Student: The target is a YraN family protein from Anthocerotibacteraceae, possibly a single domain of it: MTKLPAEQGQSAEVWLAEQLTQQGWQVLARRWHCRWGELDLVLLGEELVVFVEVKARRQVGIDGQGLLAITPAKQRKLIRTAGLFLASREELEQCACRFDVALVGIQEAGFYLHTYISGAFEVAY

The starting minibinder is: DKEEEPEFSEEEFEQFEEAFEMIERAKKEGDFDNLFEKFFKKFGPDNKYALRFFKRIYKMFFRQ

Modelled complex:
């Protein structure tokens, strides 16, 4: 069996960050942590901060749309953690923000982006 | 990959938690009236980090 990229010292988050940087996004943080939770990937575009939840799977077709769903509990955690990140970065005060989900597939040749959902959830009323 | 954890005090985290709960309660009750006035009454006008946090959370909850 061919070694997985993670076994070769590369992670899905790092790989995705490199892809998005090549597309013009600036990476502000990876695996940013506080007591409330963790943010997998934080990007900066034109006055927009994007928080990307990165899901990596070998068998993407098995779990379908379930892999893209973010539970209400997880959403609450992400909202609180993102709020703290933004509060700690005065320079981002004018930026809007968005929560995205990326499903990264793992195969013999390496990583690939299977699905990318912009605005995967909004804070529902 | 380096992760930075902000160095906030226990008191500051309590304020952030209270600010978040204030907005959460407003969402549950459907009452956003005077929410910033309630914030300033509770935390005062000079609590910069709590105010920034509150503003960011408010904008998230206010969007559809």
């Amino acid at each position: 069996m061919t070694k997985l990229p993670a076994e070769q010292g590369q992670s899905a988050e790092v790989w995705l960050a490199e892809q998005l940087t090549q597309q013009g996004w600036q990476v502000l943080a990876r695996r940013w942590h506080c007591r409330w939770g963790e943010l997998d990937l934080v990007l900066l575009g034109e006055e927009l901060v994007v928080f990307v939840e990165v899901k990596a799977r070998r068998q993407v077709g098995i779990d379908g749309q379930g892999l893209l769903a973010i539970t209400p509990a997880k959403q609450r955690k992400l909202i609180r953690t993102a709020g703290l990140f933004l509060a700690s970065r005065e320079e981002l005060e004018q930026c809007a923000c968005r929560f995205d989900v990326a499903l990264v597939g793992i195969q013999e040749a390496g990583f690939y982006l299977h699905t990318y959902i912009s605005g995967a959830f909004e804070v529902a009323y | 990959d380096k992760e930075e954890e902000p160095e906030f005090s226990e008191e500051e985290f309590e304020q952030f938690e209270e600010a978040f709960e204030m907005i959460e309660r407003a969402k549950k009750e459907g009452d956003f009236d005077n929410l910033f006035e309630k914030f300033f009454k509770k935390f005062g006008p000079d609590n910069k980090y709590a105010l920034r946090f509150f503003k960011r959370i408010y904008k998230m909850f206010f969007r559809q």

Tutor: Every structure and outcome here is a computed prediction, with no experimental confirmation.

Student: What does the first trial, Glu3Asn in the binder's N-terminal loop, do?

Tutor: It is predicted to be neutral. Glu3 has no consistent contact with the target, and asparagine only grazes the target's strand from Arg30 to His33. The starting design remains the incumbent, the best so far.

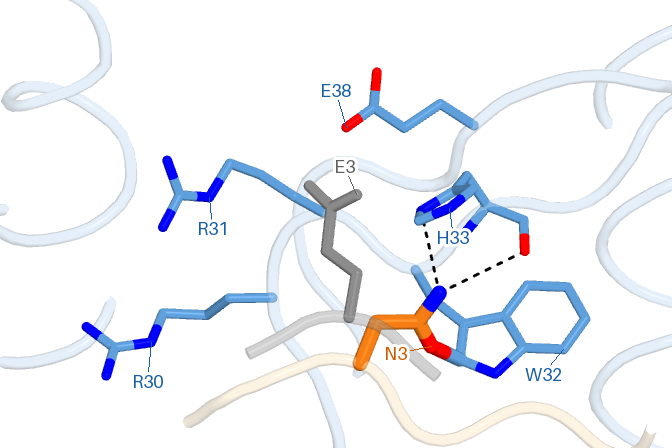
Glu3Asn is shown near target Arg30, Arg31, Trp32, His33 and Glu38, with the old side chain gray, the new one orange and target residues blue. In every panel, a dashed line is a polar contact in that particular model; some don't hold up in repeat predictions, and the text doesn't count them.

Student: What about Glu3Pro at the same position?

Tutor: The score is essentially unchanged. Proline restricts the backbone, but neither it nor glutamate holds on to the target in this design, so there seems to be little to disturb.

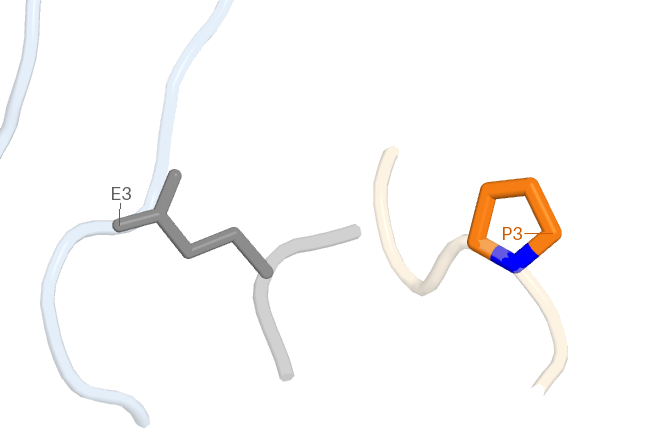
Glu3Pro is shown with the old binder overlaid on the new pose and no target residue near enough to draw.

Student: And Glu4Leu, next along the loop?

Tutor: That is also predicted to be neutral. Glu4 just brushes the target's Trp32, and leucine finds no lasting partner, so the added hydrophobic surface apparently goes unused.

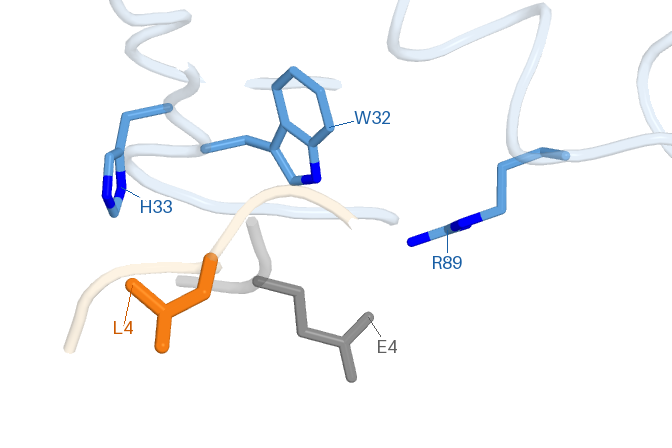
Glu4Leu is shown with target Trp32, His33 and Arg89.

Student: How does Phe13Tyr fare, in the binder's first helix?

Tutor: It is predicted to stabilize the complex, and it becomes the incumbent. Phe13 lies against the target's Arg35, Trp36 and Leu84. Tyrosine keeps all that packing and adds a hydrogen bond to the backbone of Arg35. The likely advantage is that its hydroxyl reaches a polar partner while the ring still covers the same surface.

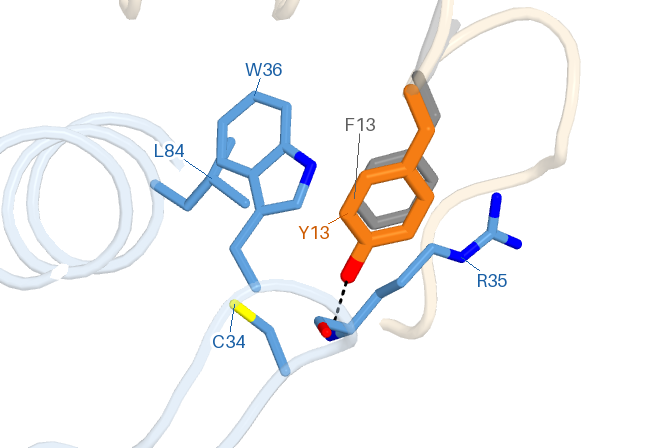
Phe13Tyr is shown with target Cys34, Arg35, Trp36 and Leu84.

Student: What happens with Met60Leu in the third helix?

Tutor: It underperforms in silico and is discarded. Met60 nestles among the target's Ala82, Cys97, Phe99 and Val123, whereas leucine retains only Cys97 and Val123. Both side chains are hydrophobic, so the difference is probably shape: leucine's forked end may fit this hollow less well than flexible methionine.

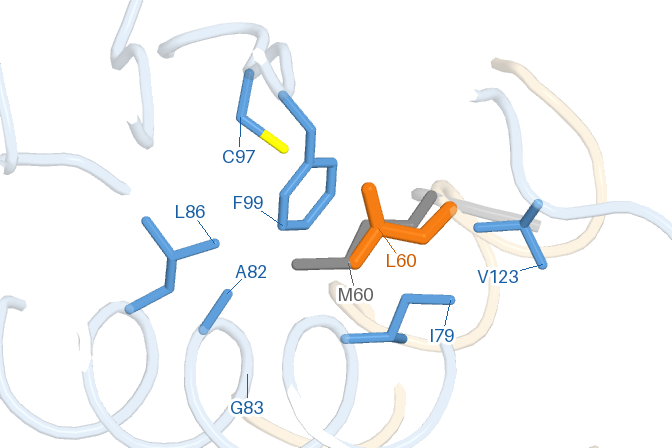
Met60Leu is shown with target residues including Ala82, Cys97, Phe99 and Val123.

Student: What does Lys27Tyr do, late in the first helix?

Tutor: Its predicted effect is neutral. Lys27 rests on Ala124 and Tyr125 at the target's C-terminus, and tyrosine rests on Val123 and Tyr125 instead. The binder's Met60 trades target Val123 for Ile79, and its Glu4 gains a backbone hydrogen bond to Trp32. The rearrangement brings no net gain, so the incumbent stays.

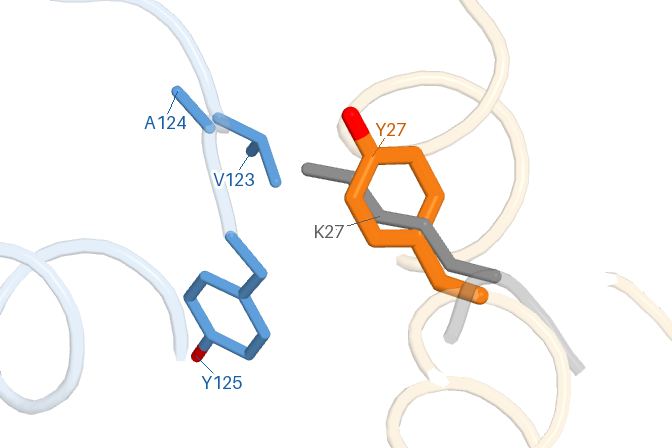
Lys27Tyr is shown with target Val123, Ala124 and Tyr125.

Student: And Phe8His, in the loop before that helix?

Tutor: It performs on a par with the incumbent. Phe8 touches the target's Leu84, a contact the more polar histidine loses. Meanwhile, binder Glu17 gains a hydrogen bond to target Trp36, and binder Tyr49 settles against Ala87 and Ser88, which may compensate.

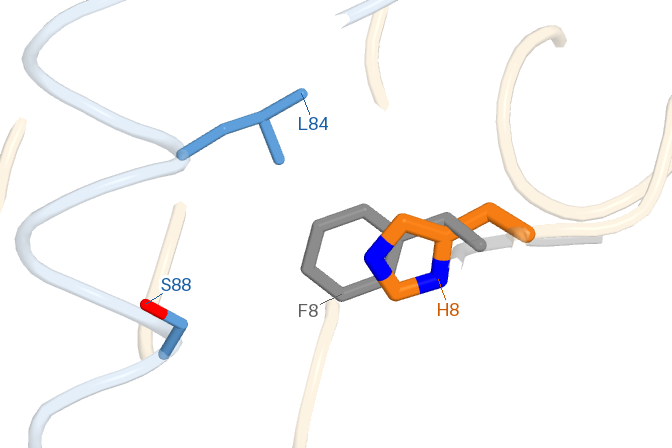
Phe8His is shown with target Leu84 and Ser88.

Student: What comes of Glu21Asp, in the first helix?

Tutor: It is predicted to be neutral. Glu21 has no regular partner, while aspartate forms a salt bridge with the target's Arg76, and binder Glu5 picks up contact with His33. Salt bridges at a surface compete with water, which could explain why this one adds so little.

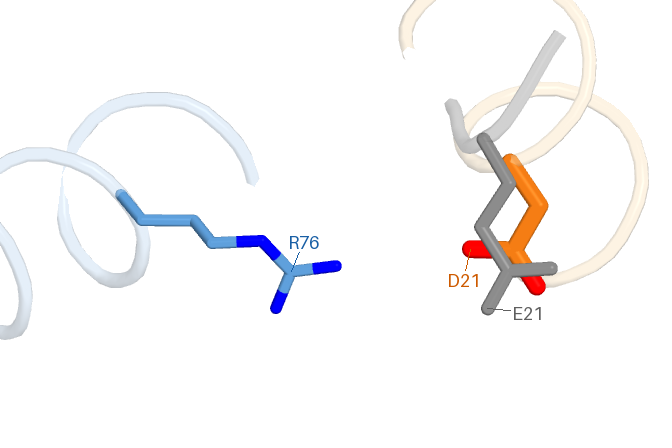
Glu21Asp is shown with target Arg76.

Student: Back in the N-terminal loop, what about Glu5Gly?

Tutor: It is superior by the score and becomes the incumbent, carrying Tyr13 with it. Glu5 lies against the target's Trp32, hydrogen bonds to it and forms a salt bridge with Arg89. Glycine gives those up but makes a backbone-to-backbone hydrogen bond with His33, and binder Glu3 now bonds to the backbone of Arg30. Glycine's freedom probably lets the loop lie along the target's strand, which seems worth more than the lost side chain.

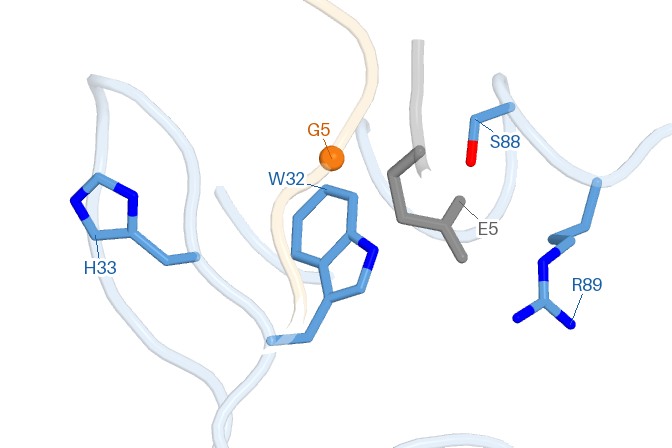
Glu5Gly is shown with target Trp32, His33, Ser88 and Arg89.

Student: How does Ile57Asp do, in the third helix?

Tutor: It is predicted to destabilize the complex severely and is discarded. Ile57 presses against the target's Ile79, which aspartate hardly reaches. A charge on a hydrophobic surface is costly to strip of water, and aspartate is also a poor helix former, so both may contribute. Farther away, binder Tyr13 loses target Leu84, binder Glu17 loses its salt bridge to Arg80, and the N-terminal contacts shift.

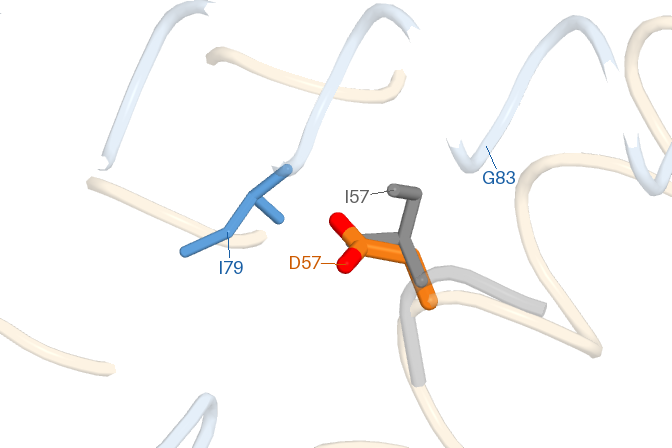
Ile57Asp is shown with target Ile79 and Gly83.

Student: What if Glu3Pro is tried on the present incumbent?

Tutor: This time the predicted effect is negative, so Glu3 stays. With Gly5 in place, Glu3 lies against the target's Ala29 and Trp32 and hydrogen bonds to the backbone of Arg30, Arg31 and His33. Proline keeps only the His33 bond, and binder Asp1 loses its salt bridge to Arg31. Proline lacks a backbone NH and fits poorly into strand pairing, which presumably matters now that this position is engaged. A substitution's effect can depend on its neighbors.

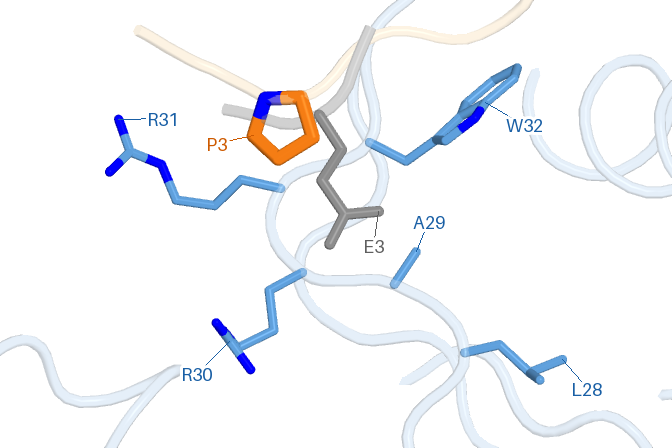
Glu3Pro is shown with target Leu28, Ala29, Arg30, Arg31 and Trp32.

Student: And Glu10Asp, near the start of the first helix?

Tutor: The score hardly moves. Both acids form a salt bridge with the target's Arg35, whose long, flexible side chain can probably accommodate either length.

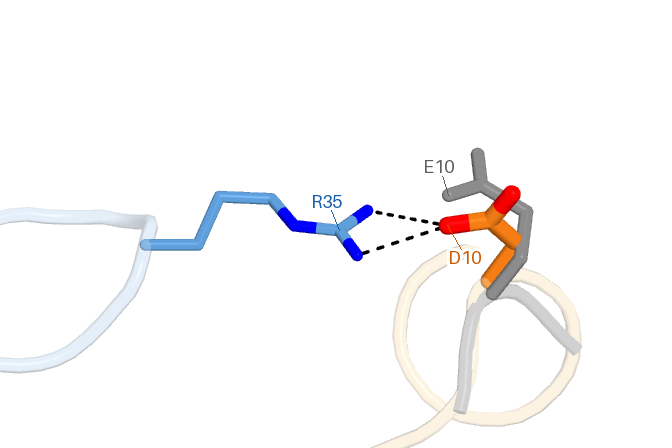
Glu10Asp is shown with target Arg35.

Student: What does Arg52Ala do in the third helix?

Tutor: It is predicted to be neutral. Arg52 touches the target's Ala87 and Glu90, with a hydrogen bond to the backbone of the former and a salt bridge to the latter. Alanine keeps just the packing on Ala87, while binder Lys59 gains a hydrogen bond to the backbone of Cys95. Either that compensates, or the arginine contributes less than its contacts suggest.

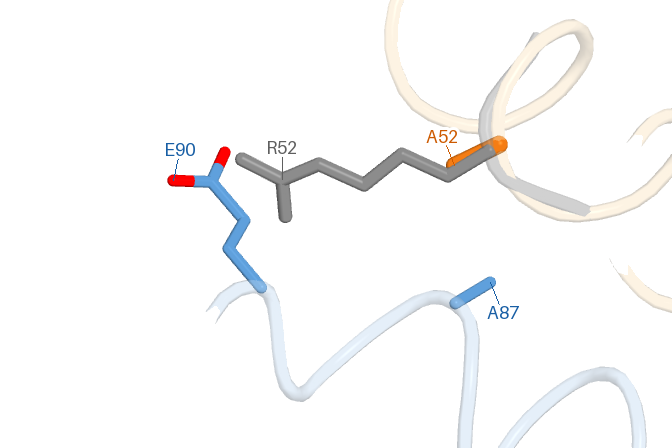
Arg52Ala is shown with target Ala87 and Glu90.

Student: How about Lys27Phe?

Tutor: It ties with the incumbent in silico. Phenylalanine lies on the target's Ala124 and Tyr125 just as lysine does, while binder Arg56 loses its bond to the Glu93 backbone and binder Met60 loses Val123. As with tyrosine, a ring seems to offer no net advantage over lysine's hydrocarbon stem.

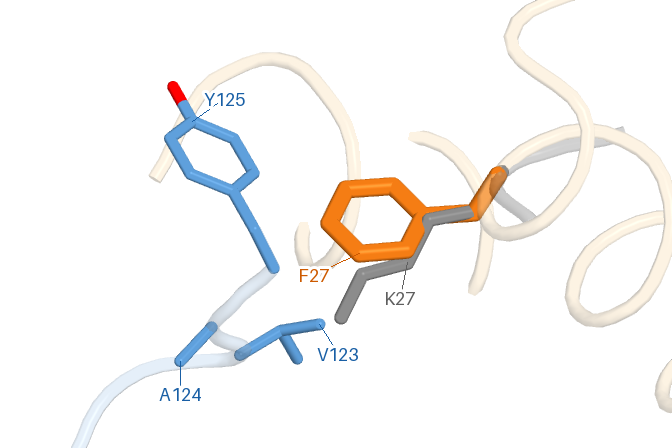
Lys27Phe is shown with target Val123, Ala124 and Tyr125.

Student: And Tyr49Ile, in the third helix?

Tutor: The predicted effect is neutral. Tyr49 skims the target's Ala87 and Ser88, and isoleucine sits more firmly on Ala87. That small contact apparently counts for little.

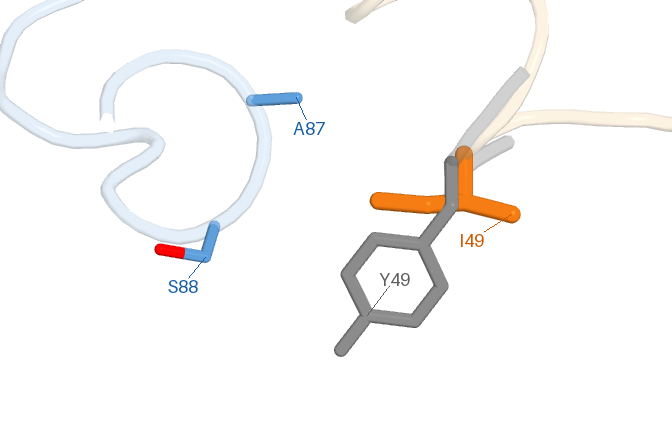
Tyr49Ile is shown with target Ala87 and Ser88.

Student: What happens with Tyr13Met?

Tutor: It is inferior by the score, so Tyr13 stays. Methionine still touches the target's Arg35, Trp36 and Leu84 but loses the hydrogen bond to the Arg35 backbone. Binder Asp1 and Glu17 also lose their salt bridges to Arg31 and Arg80, though binder Glu24 gains packing on Arg76. Phenylalanine and methionine both lack the hydroxyl and both trail tyrosine, which supports the inference that its hydrogen bond matters.

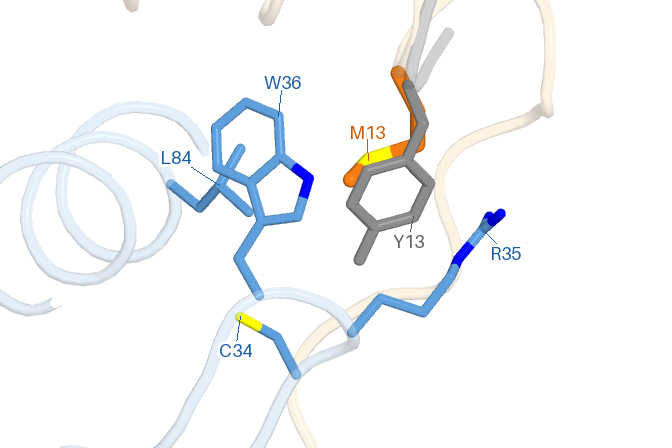
Tyr13Met is shown with target Cys34, Arg35, Trp36 and Leu84.

Student: How does Met60Ile compare with the incumbent?

Tutor: It is predicted to be neutral. Isoleucine gives up the target's Ala82 and Val123, keeps Cys97 and Phe99, and adds Ile79, while binder Arg56 loses its bond to the Glu93 backbone. Branching alone therefore seems unlikely to explain the leucine result. Isoleucine may simply fit the hollow better, although the two were tried on different incumbents.

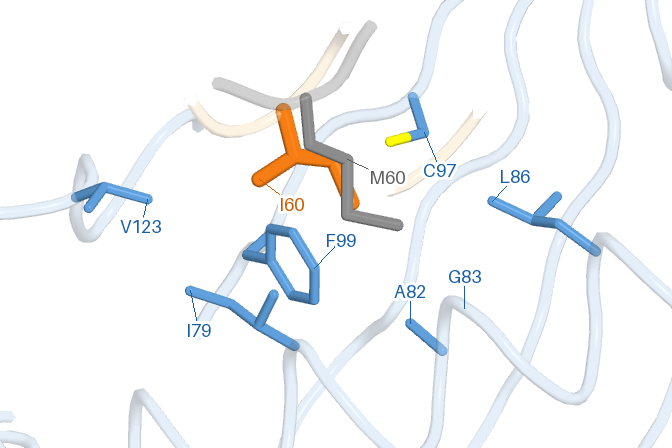
Met60Ile is shown with target residues including Ile79, Ala82, Cys97, Phe99 and Val123.

Student: What about Lys2Pro, in the N-terminal loop?

Tutor: It is level with the incumbent by the score. Lys2 touches the target's Arg31 and Glu38 and forms a salt bridge with the glutamate, but its positive charge sits close to the arginine's. Proline keeps only the Arg31 contact, and binder Asp1 loses its salt bridge there. Relief from repulsion may offset the lost attractions.

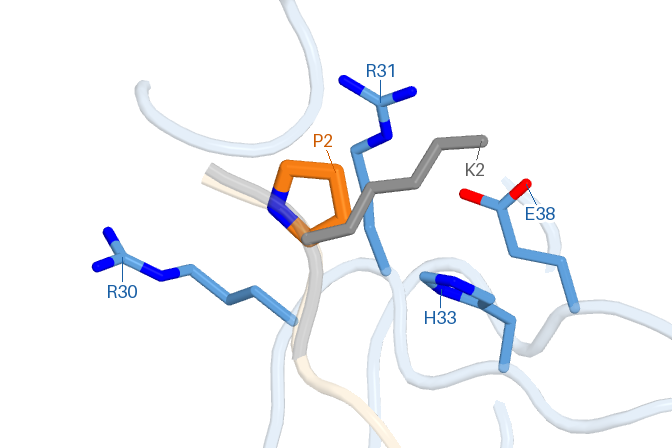
Lys2Pro is shown with target Arg30, Arg31, His33 and Glu38.

Student: And Ile57Met?

Tutor: That is predicted to be neutral. Methionine covers the target's Ile79 as isoleucine does, and binder Phe61 joins in. Taken with the aspartate result, this suggests that position 57 needs hydrophobic character more than one exact shape. Binder Met60 also loses Ala82 and Phe99 without a net penalty, so those lost contacts may not fully explain Met60Leu.

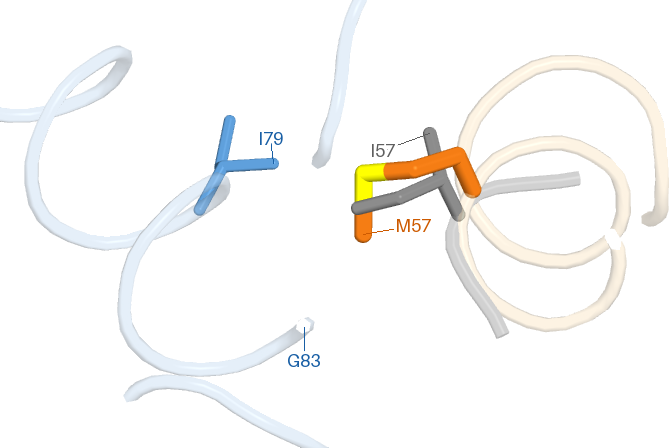
Ile57Met is shown with target Ile79 and Gly83.

Student: Which design is best overall?

Tutor: The incumbent carrying Phe13Tyr and Glu5Gly. It outperforms the starting design in silico by a large margin, and its interface is predicted with confidence. Its sequence is: DKEEGPEFSEEEYEQFEEAFEMIERAKKEGDFDNLFEKFFKKFGPDNKYALRFFKRIYKMFFRQ

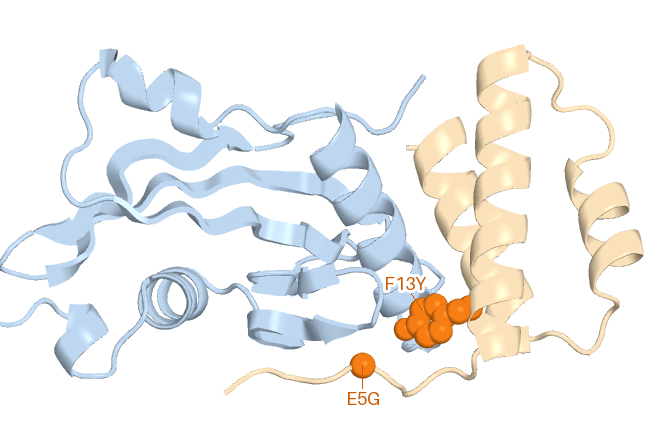
The final complex is shown with the target pale blue, the binder pale orange and the side chains that differ from the start as orange spheres.

Student: So what does this target want from a binder?

Tutor: The predictions favor a hydrophobic center with backbone hydrogen bonds around it. Binder position 57 needs a nonpolar side chain, isoleucine or methionine, against target Ile79. Position 60 suits methionine or isoleucine beside target Cys97 and Phe99. At position 13, tyrosine is preferred, covering target Trp36 and Leu84 while bonding to the Arg35 backbone. Binder Phe16, Phe20, Phe53 and Phe61 extend this packing, although no trial tests them.

They also favor an N-terminal loop that pairs with the target's strand from Arg30 to His33, with glycine at binder position 5 and glutamate retained at 3. Binder acids at 10, 17 and 24 face target Arg35, Arg80 and Arg76, but adding a salt bridge from position 21 brings no predicted gain. Positions 2, 8, 27, 49 and 52 tolerate the substitutions tried.

The changes to avoid, by these predictions, are aspartate at 57 above all, leucine at 60, giving up tyrosine at 13, and proline at 3 once the loop lies along the target's strand.